Interviewer: This site mixes aromatic and aliphatic side chains with polar, charged loops. How does an antibody cover the greasy parts without stranding polar groups away from water?

Designer: That is the problem posed by our target, a GreA/GreB transcription elongation factor C-terminal domain-containing protein from candidate-phyla bacteria. All structures and binding outcomes here are computed, not measured.

Interviewer: The target sequence is: MNQKVQTKNNSNSTIKIGIPFTCKNSLGKNYTFTIVPEKDSDIYHNKISAYSALGKAILDKSIGEKTKVEAPGGKYEVKILKILNRYG

The starting antibody Fv is: VH: QVQLQQPGAELVRPGASVKLSCKASGYTLTEFYINWFKQRPDQGLEWIGRIYIGSGKTHYNQKFKDKAILTVDRSSSTAYMQLSSLTSEDSAVYYCTRPGIELGLFLVLAYWGQGTSVTVSS VL: DVVMTQTPLSLPVSLGDQASISCRSSQTLLDSNDNYDLHWYLQKPGQSPKLLIYKASNRFSGVPDRFSGSGSGTDFTLKISRVEAEDLGVYFCSQDLPNTVTFGGGTKLEIK

Designer: H: and L: mark heavy- and light-chain residues, numbered sequentially along each chain; target residues have no prefix. The starting design, which has no reliable modelled pose, is the current lead until a mutant beats it.

Interviewer: What does H:L103N do in CDR-H3?

Designer: It gives a predicted loss. An amide replaces a hydrophobic side chain, but neither version docks reliably, so contacts cannot explain why.

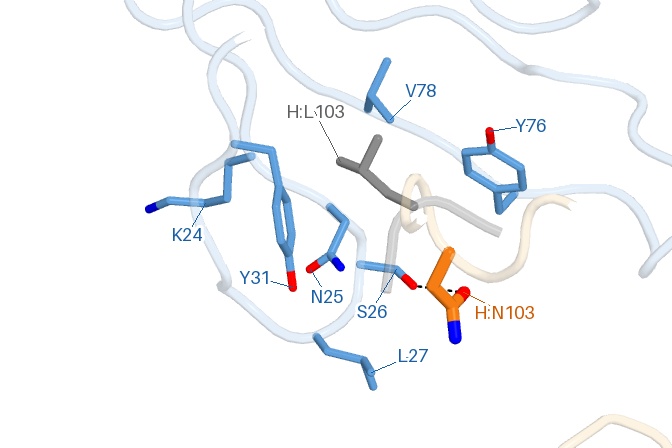
H:L103N near target N25, Y31 and Y76, with the old side chain gray, the new one orange and target residues blue. In every panel, a dashed line is a polar contact in that particular model; the text counts only contacts that most of the models share.

Interviewer: And L:N33G in CDR-L1 with L:P98Y in CDR-L3?

Designer: The mutant is predicted to bind more weakly. Both edits could loosen their loops, but there is still no dependable pose to interpret.

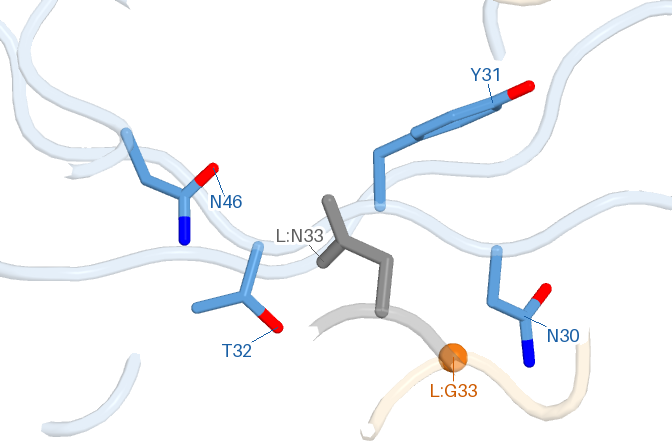
L:N33G beside target N30, Y31, T32 and N46.

Interviewer: What about L:D34Q in CDR-L1 with L:A56V in CDR-L2?

Designer: The modelled interface improves, and this becomes the current lead, with a pose we can now read. Neither new residue touches the target consistently. Removing a charge or enlarging a small side chain may help indirectly, but the edits cannot be separated.

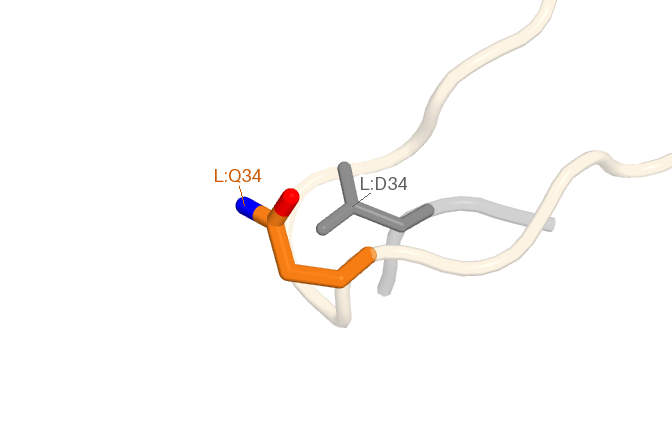
L:D34Q, with no target residue close enough to draw.

Interviewer: How does H:Y52W fare in CDR-H2?

Designer: A predicted loss. The tyrosine rests against S41 and hydrogen-bonds to it, while the mutant has no trustworthy pose. The larger indole may fit poorly beside that loop.

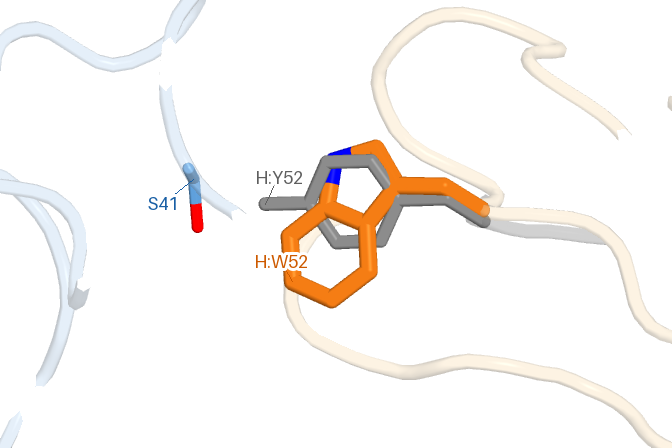
H:Y52W near target S41, with the mutant laid onto the earlier design's pose.

Interviewer: Take H:P99L and H:L105F, both in CDR-H3.

Designer: Predicted binding is essentially unchanged, so the current lead stays. H:L99 reaches Y44, which proline did not, and H:F105 meets L27 as leucine did. Elsewhere a backbone hydrogen bond from H:I101 to Y76 appears, but the H:K57 salt bridge to D42 and the H:F106 contact with Y76 disappear. These changes may cancel.

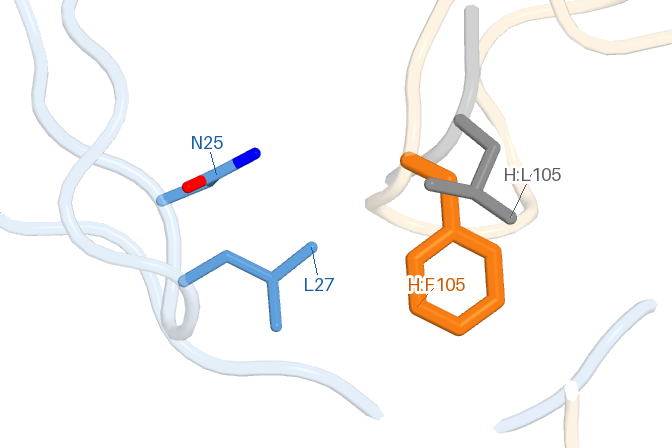
H:L105F beside target N25 and L27.

Interviewer: Suppose we combine H:E31S in CDR-H1, H:R50F in CDR-H2, H:F106M in CDR-H3 and L:N35P in CDR-L1.

Designer: The modelled interface deteriorates sharply, leaving no reliable pose. In the current lead, H:E31 meets S52, H:R50 meets Y44, and L:N35 hydrogen-bonds to the N30 backbone. H:F106 nestles among Y31, F33, I43, L54 and Y76, so losing its ring is a plausible cost, though no edit is isolated.

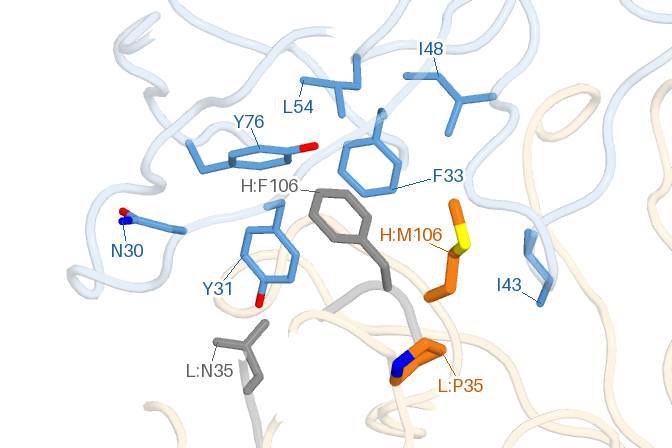
H:F106M and L:N35P with target N30, Y31, F33, I43, L54 and Y76.

Interviewer: What follows from H:E31D with the CDR-H3 edits H:I101L, H:E102L and H:L105F?

Designer: Weaker predicted binding. H:D31 keeps the S52 contact, H:L101 trades a glancing touch on Y76 for P72, and H:L102 only grazes G73 and Y76, where glutamate lay against G73 and G74. H:F105 leaves L27 for the hydrophobic patch around F33, L54 and Y76, while H:F106 loses L54 and Y76. The rings may be competing for that surface.

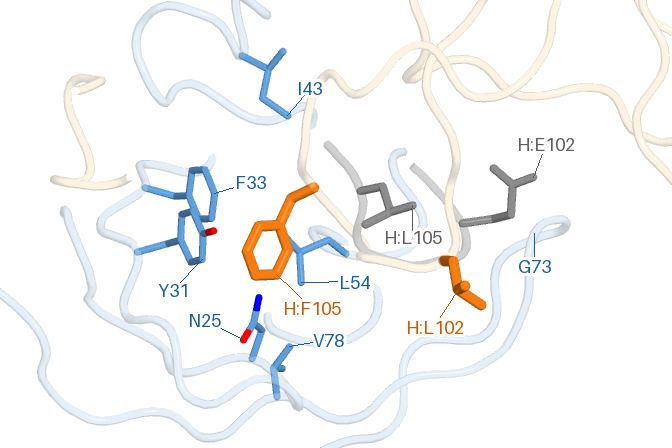
H:E102L and H:L105F near target Y31, F33, L54 and G73, with the old binder laid onto the new pose.

Interviewer: And H:Y33I in CDR-H1, together with H:R50L, H:Y52M and L:N33H?

Designer: This mutant is predicted to bind more tightly and becomes the current lead. The pose shifts, and all three new heavy-chain side chains touch Y44, with position 52 giving up S41 and position 33 giving up I43. Nonpolar groups around that ring plausibly suit it. L:H33 retains the Y31 contact and N46 hydrogen bond, loses the bond to the T32 backbone, and reaches F33. The credit belongs to the set.

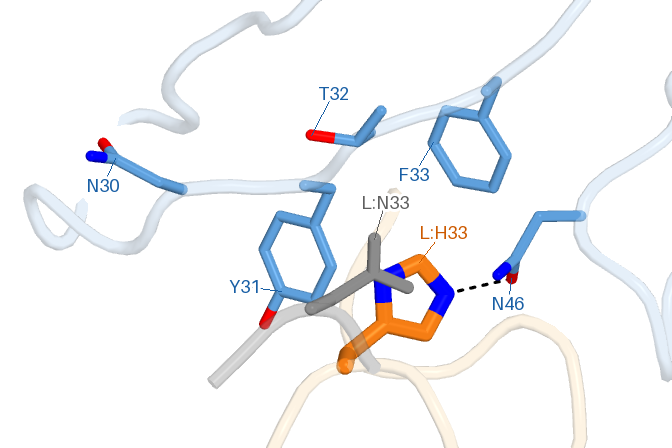
L:N33H beside target Y31, T32, F33 and N46.

Interviewer: What happens with H:L103F?

Designer: A large predicted loss. Leucine fits among N25, Y31, L54, Y76 and V78, whereas the phenylalanine mutant cannot be placed with confidence. The space may be too tight for a benzyl group.

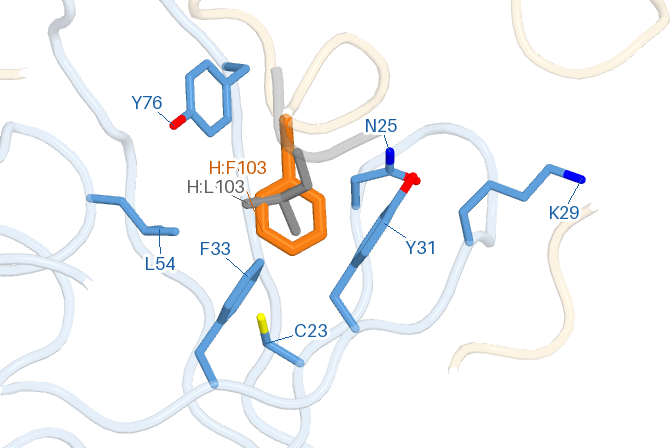
H:L103F among target N25, Y31, F33, L54 and Y76.

Interviewer: How about H:M52H with L:S32T in CDR-L1?

Designer: A predicted gain, and both edits enter the current lead. Histidine keeps methionine's contact with Y44, offering a compact, flat ring. L:T32 merely brushes N46, where serine made a hydrogen bond, and L:H33 loses F33. These contacts do not readily explain the gain.

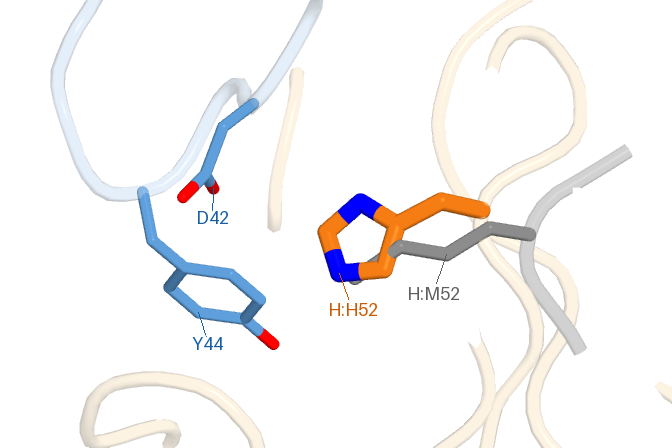
H:M52H beside target D42 and Y44.

Interviewer: What do H:G100A and H:L103P do to CDR-H3?

Designer: The modelled interface deteriorates. Position 100 has no stable target contact either way. Proline exchanges leucine's L54 contact for C23 and F33 and adds a backbone hydrogen bond to N25, while H:Y27 and H:I101 lose G73. Both edits restrict the backbone, so loop shape may matter more than the new contacts.

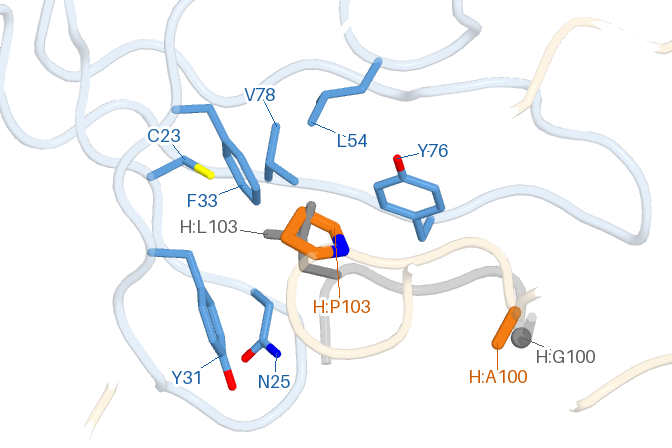
H:L103P and H:G100A with target C23, N25, Y31, F33 and Y76.

Interviewer: And H:L105F by itself?

Designer: Predicted binding is much weaker, and the pose becomes uncertain. This leucine has no persistent target contact in the current lead, so lost packing is no explanation. A bulkier ring may disturb CDR-H3 here, although the earlier design tolerated it alongside H:P99L.

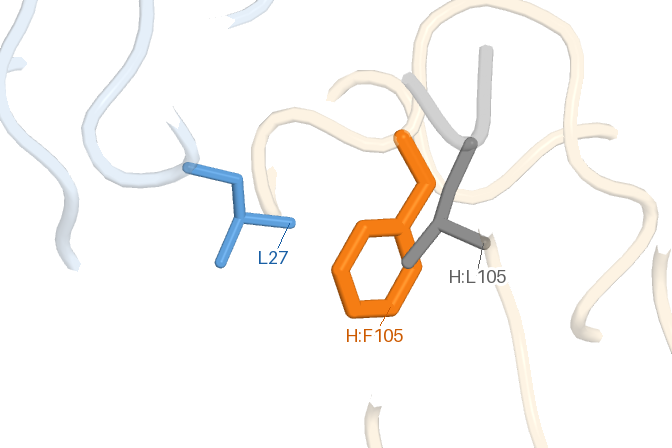
H:L105F near target L27.

Interviewer: Consider H:E31L, H:G54H in CDR-H2, H:F106V and L:P98M.

Designer: Together they cause a large predicted loss, with no dependable pose. H:E31 normally touches S52, A53 and P72 and hydrogen-bonds to the A53 backbone, which a leucine side chain cannot do. Valine shortens the reach of position 106 toward F33, I43, L54 and Y76. H:G54 skims E38 and S41, and L:P98 rests on Y44. Any of these replacements could contribute.

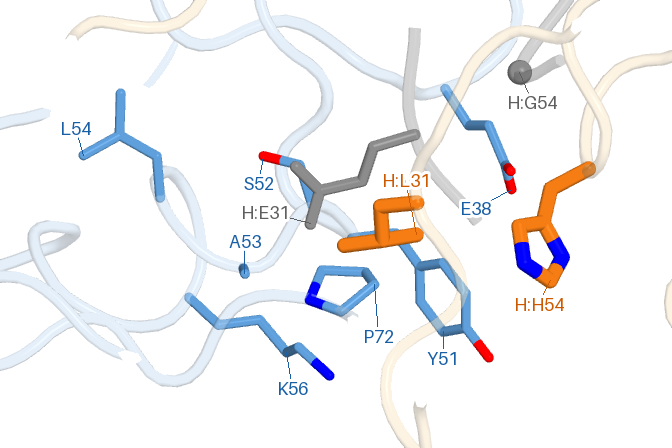
H:E31L and H:G54H near target E38, S52, A53 and P72, with the mutant laid onto the earlier design's pose.

Interviewer: What about pairing H:L105F with L:N35D?

Designer: The modelled interface deteriorates greatly. Aspartate turns a hydrogen bond with K29 into a salt bridge, but H:F105 only grazes N25 and Y31. The pose shifts, and CDR-H2 gains contacts while H:E31 loses P72 and H:F32 loses I43. Since H:L105F alone is already costly, the aspartate need not be to blame; its salt bridge simply fails to rescue the mutant.

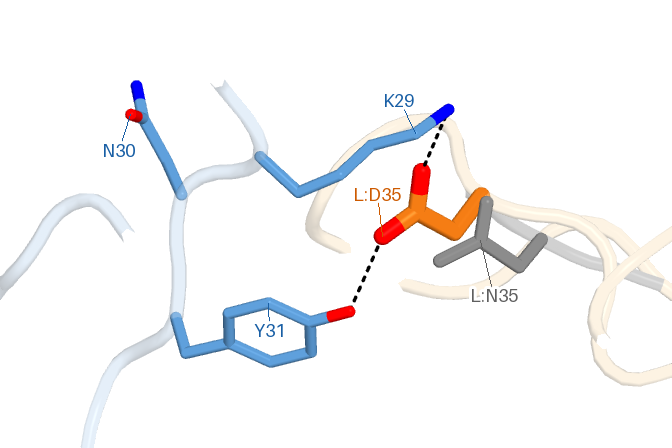
L:N35D beside target K29, N30 and Y31.

Interviewer: How do H:E102H and L:H33Y fare?

Designer: They are predicted to bind far more weakly. H:E102 lies against Y76 and L:H33 against Y31, but the mutant has no credible pose. Either the lost charge or the added bulk could be responsible.

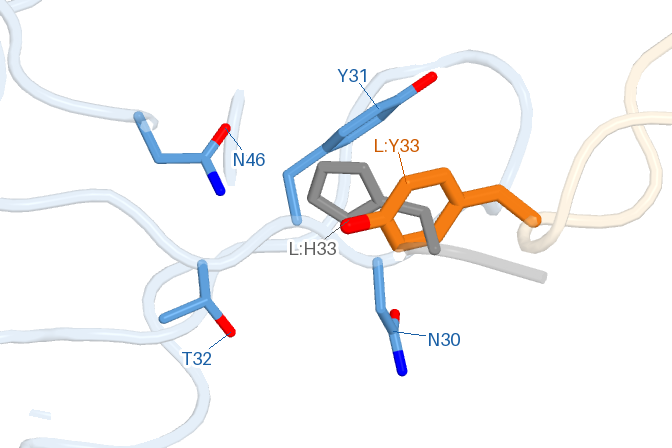
L:H33Y near target N30, Y31, T32 and N46.

Interviewer: And H:L103P alone?

Designer: The modelled interface improves, making this the current lead. Proline keeps Y31 and Y76, adds F33, and gives up N25, L54 and V78. Its compact, nonpolar ring may suit this aromatic cluster while steadying the loop, consistent with polar asparagine and bulky phenylalanine both faring worse than leucine. The earlier paired loss now points to H:G100A, at least in proline's company.

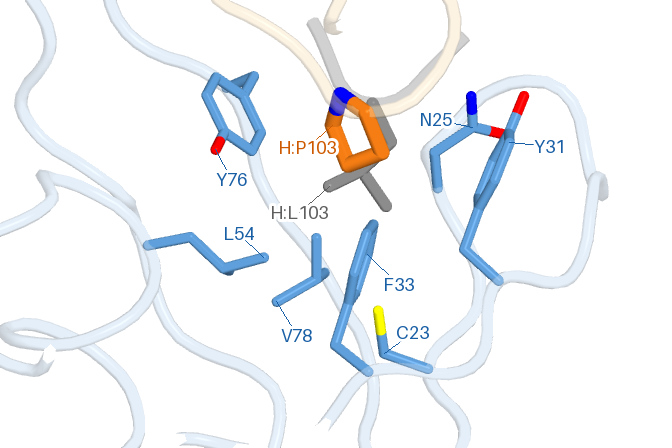
H:L103P among target Y31, F33, L54 and Y76.

Interviewer: What comes of H:I101V with H:F106Y?

Designer: A predicted loss. Valine keeps G74 but exchanges A71 for G73 and Y76. Tyrosine retains F33, I43 and L54 and adds a hydrogen bond to Y76, while H:E31 loses S52. Burying a hydroxyl may cost more than that bond returns, though the valine could equally be responsible.

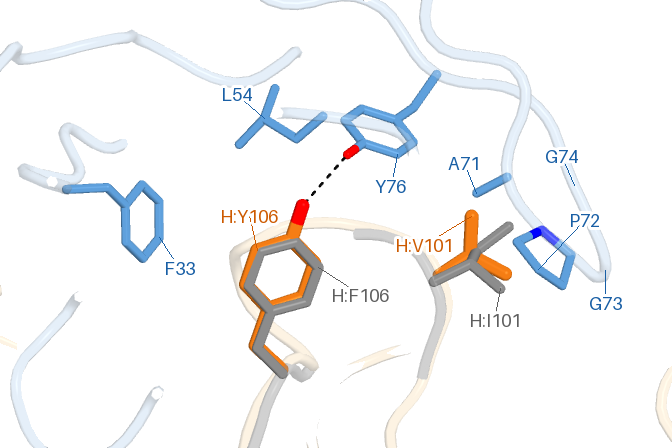
H:I101V and H:F106Y with target F33, L54, A71, G74 and Y76.

Interviewer: Which design is best overall?

Designer: The one from the lone H:L103P edit, which also carries H:Y33I, H:R50L, H:Y52H, L:S32T, L:N33H, L:D34Q and L:A56V. It has a confident modelled interface and a large predicted gain over the start.

Its sequence is: VH: QVQLQQPGAELVRPGASVKLSCKASGYTLTEFIINWFKQRPDQGLEWIGLIHIGSGKTHYNQKFKDKAILTVDRSSSTAYMQLSSLTSEDSAVYYCTRPGIEPGLFLVLAYWGQGTSVTVSS VL: DVVMTQTPLSLPVSLGDQASISCRSSQTLLDTHQNYDLHWYLQKPGQSPKLLIYKVSNRFSGVPDRFSGSGSGTDFTLKISRVEAEDLGVYFCSQDLPNTVTFGGGTKLEIK

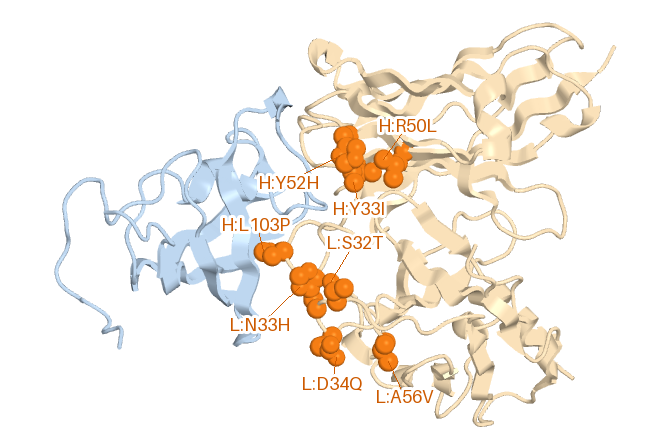
The final complex, with the target pale blue, the binder pale orange and side chains that differ from the start as orange spheres.

Interviewer: So what does this target want from a binder?

Designer: The predictions favor a hydrophobic CDR-H3, with compact H:P103 against Y31, F33 and Y76, aromatic H:F106 against F33, I43 and L54, and H:I101 over A71 and G74. They also favor surrounding Y44 with aliphatic groups and small rings, supplied by H:I33, H:L107, H:H52 and L:P98. Polar contacts complete the modelled site: H:E31 bonds to the A53 backbone, L:N99 bonds through its backbone to Y44, and framework H:R74 pairs with E38.

They favor keeping glycine at H:100 and avoiding tryptophan at H:52, asparagine or phenylalanine at H:103 and, in the later designs, phenylalanine at H:105. Every mutant replacing H:E31, H:E102 or H:F106 fares worse, though always with other edits present. Overall, the predictions favor compact side chains that fit over extra bulk or an added polar bond.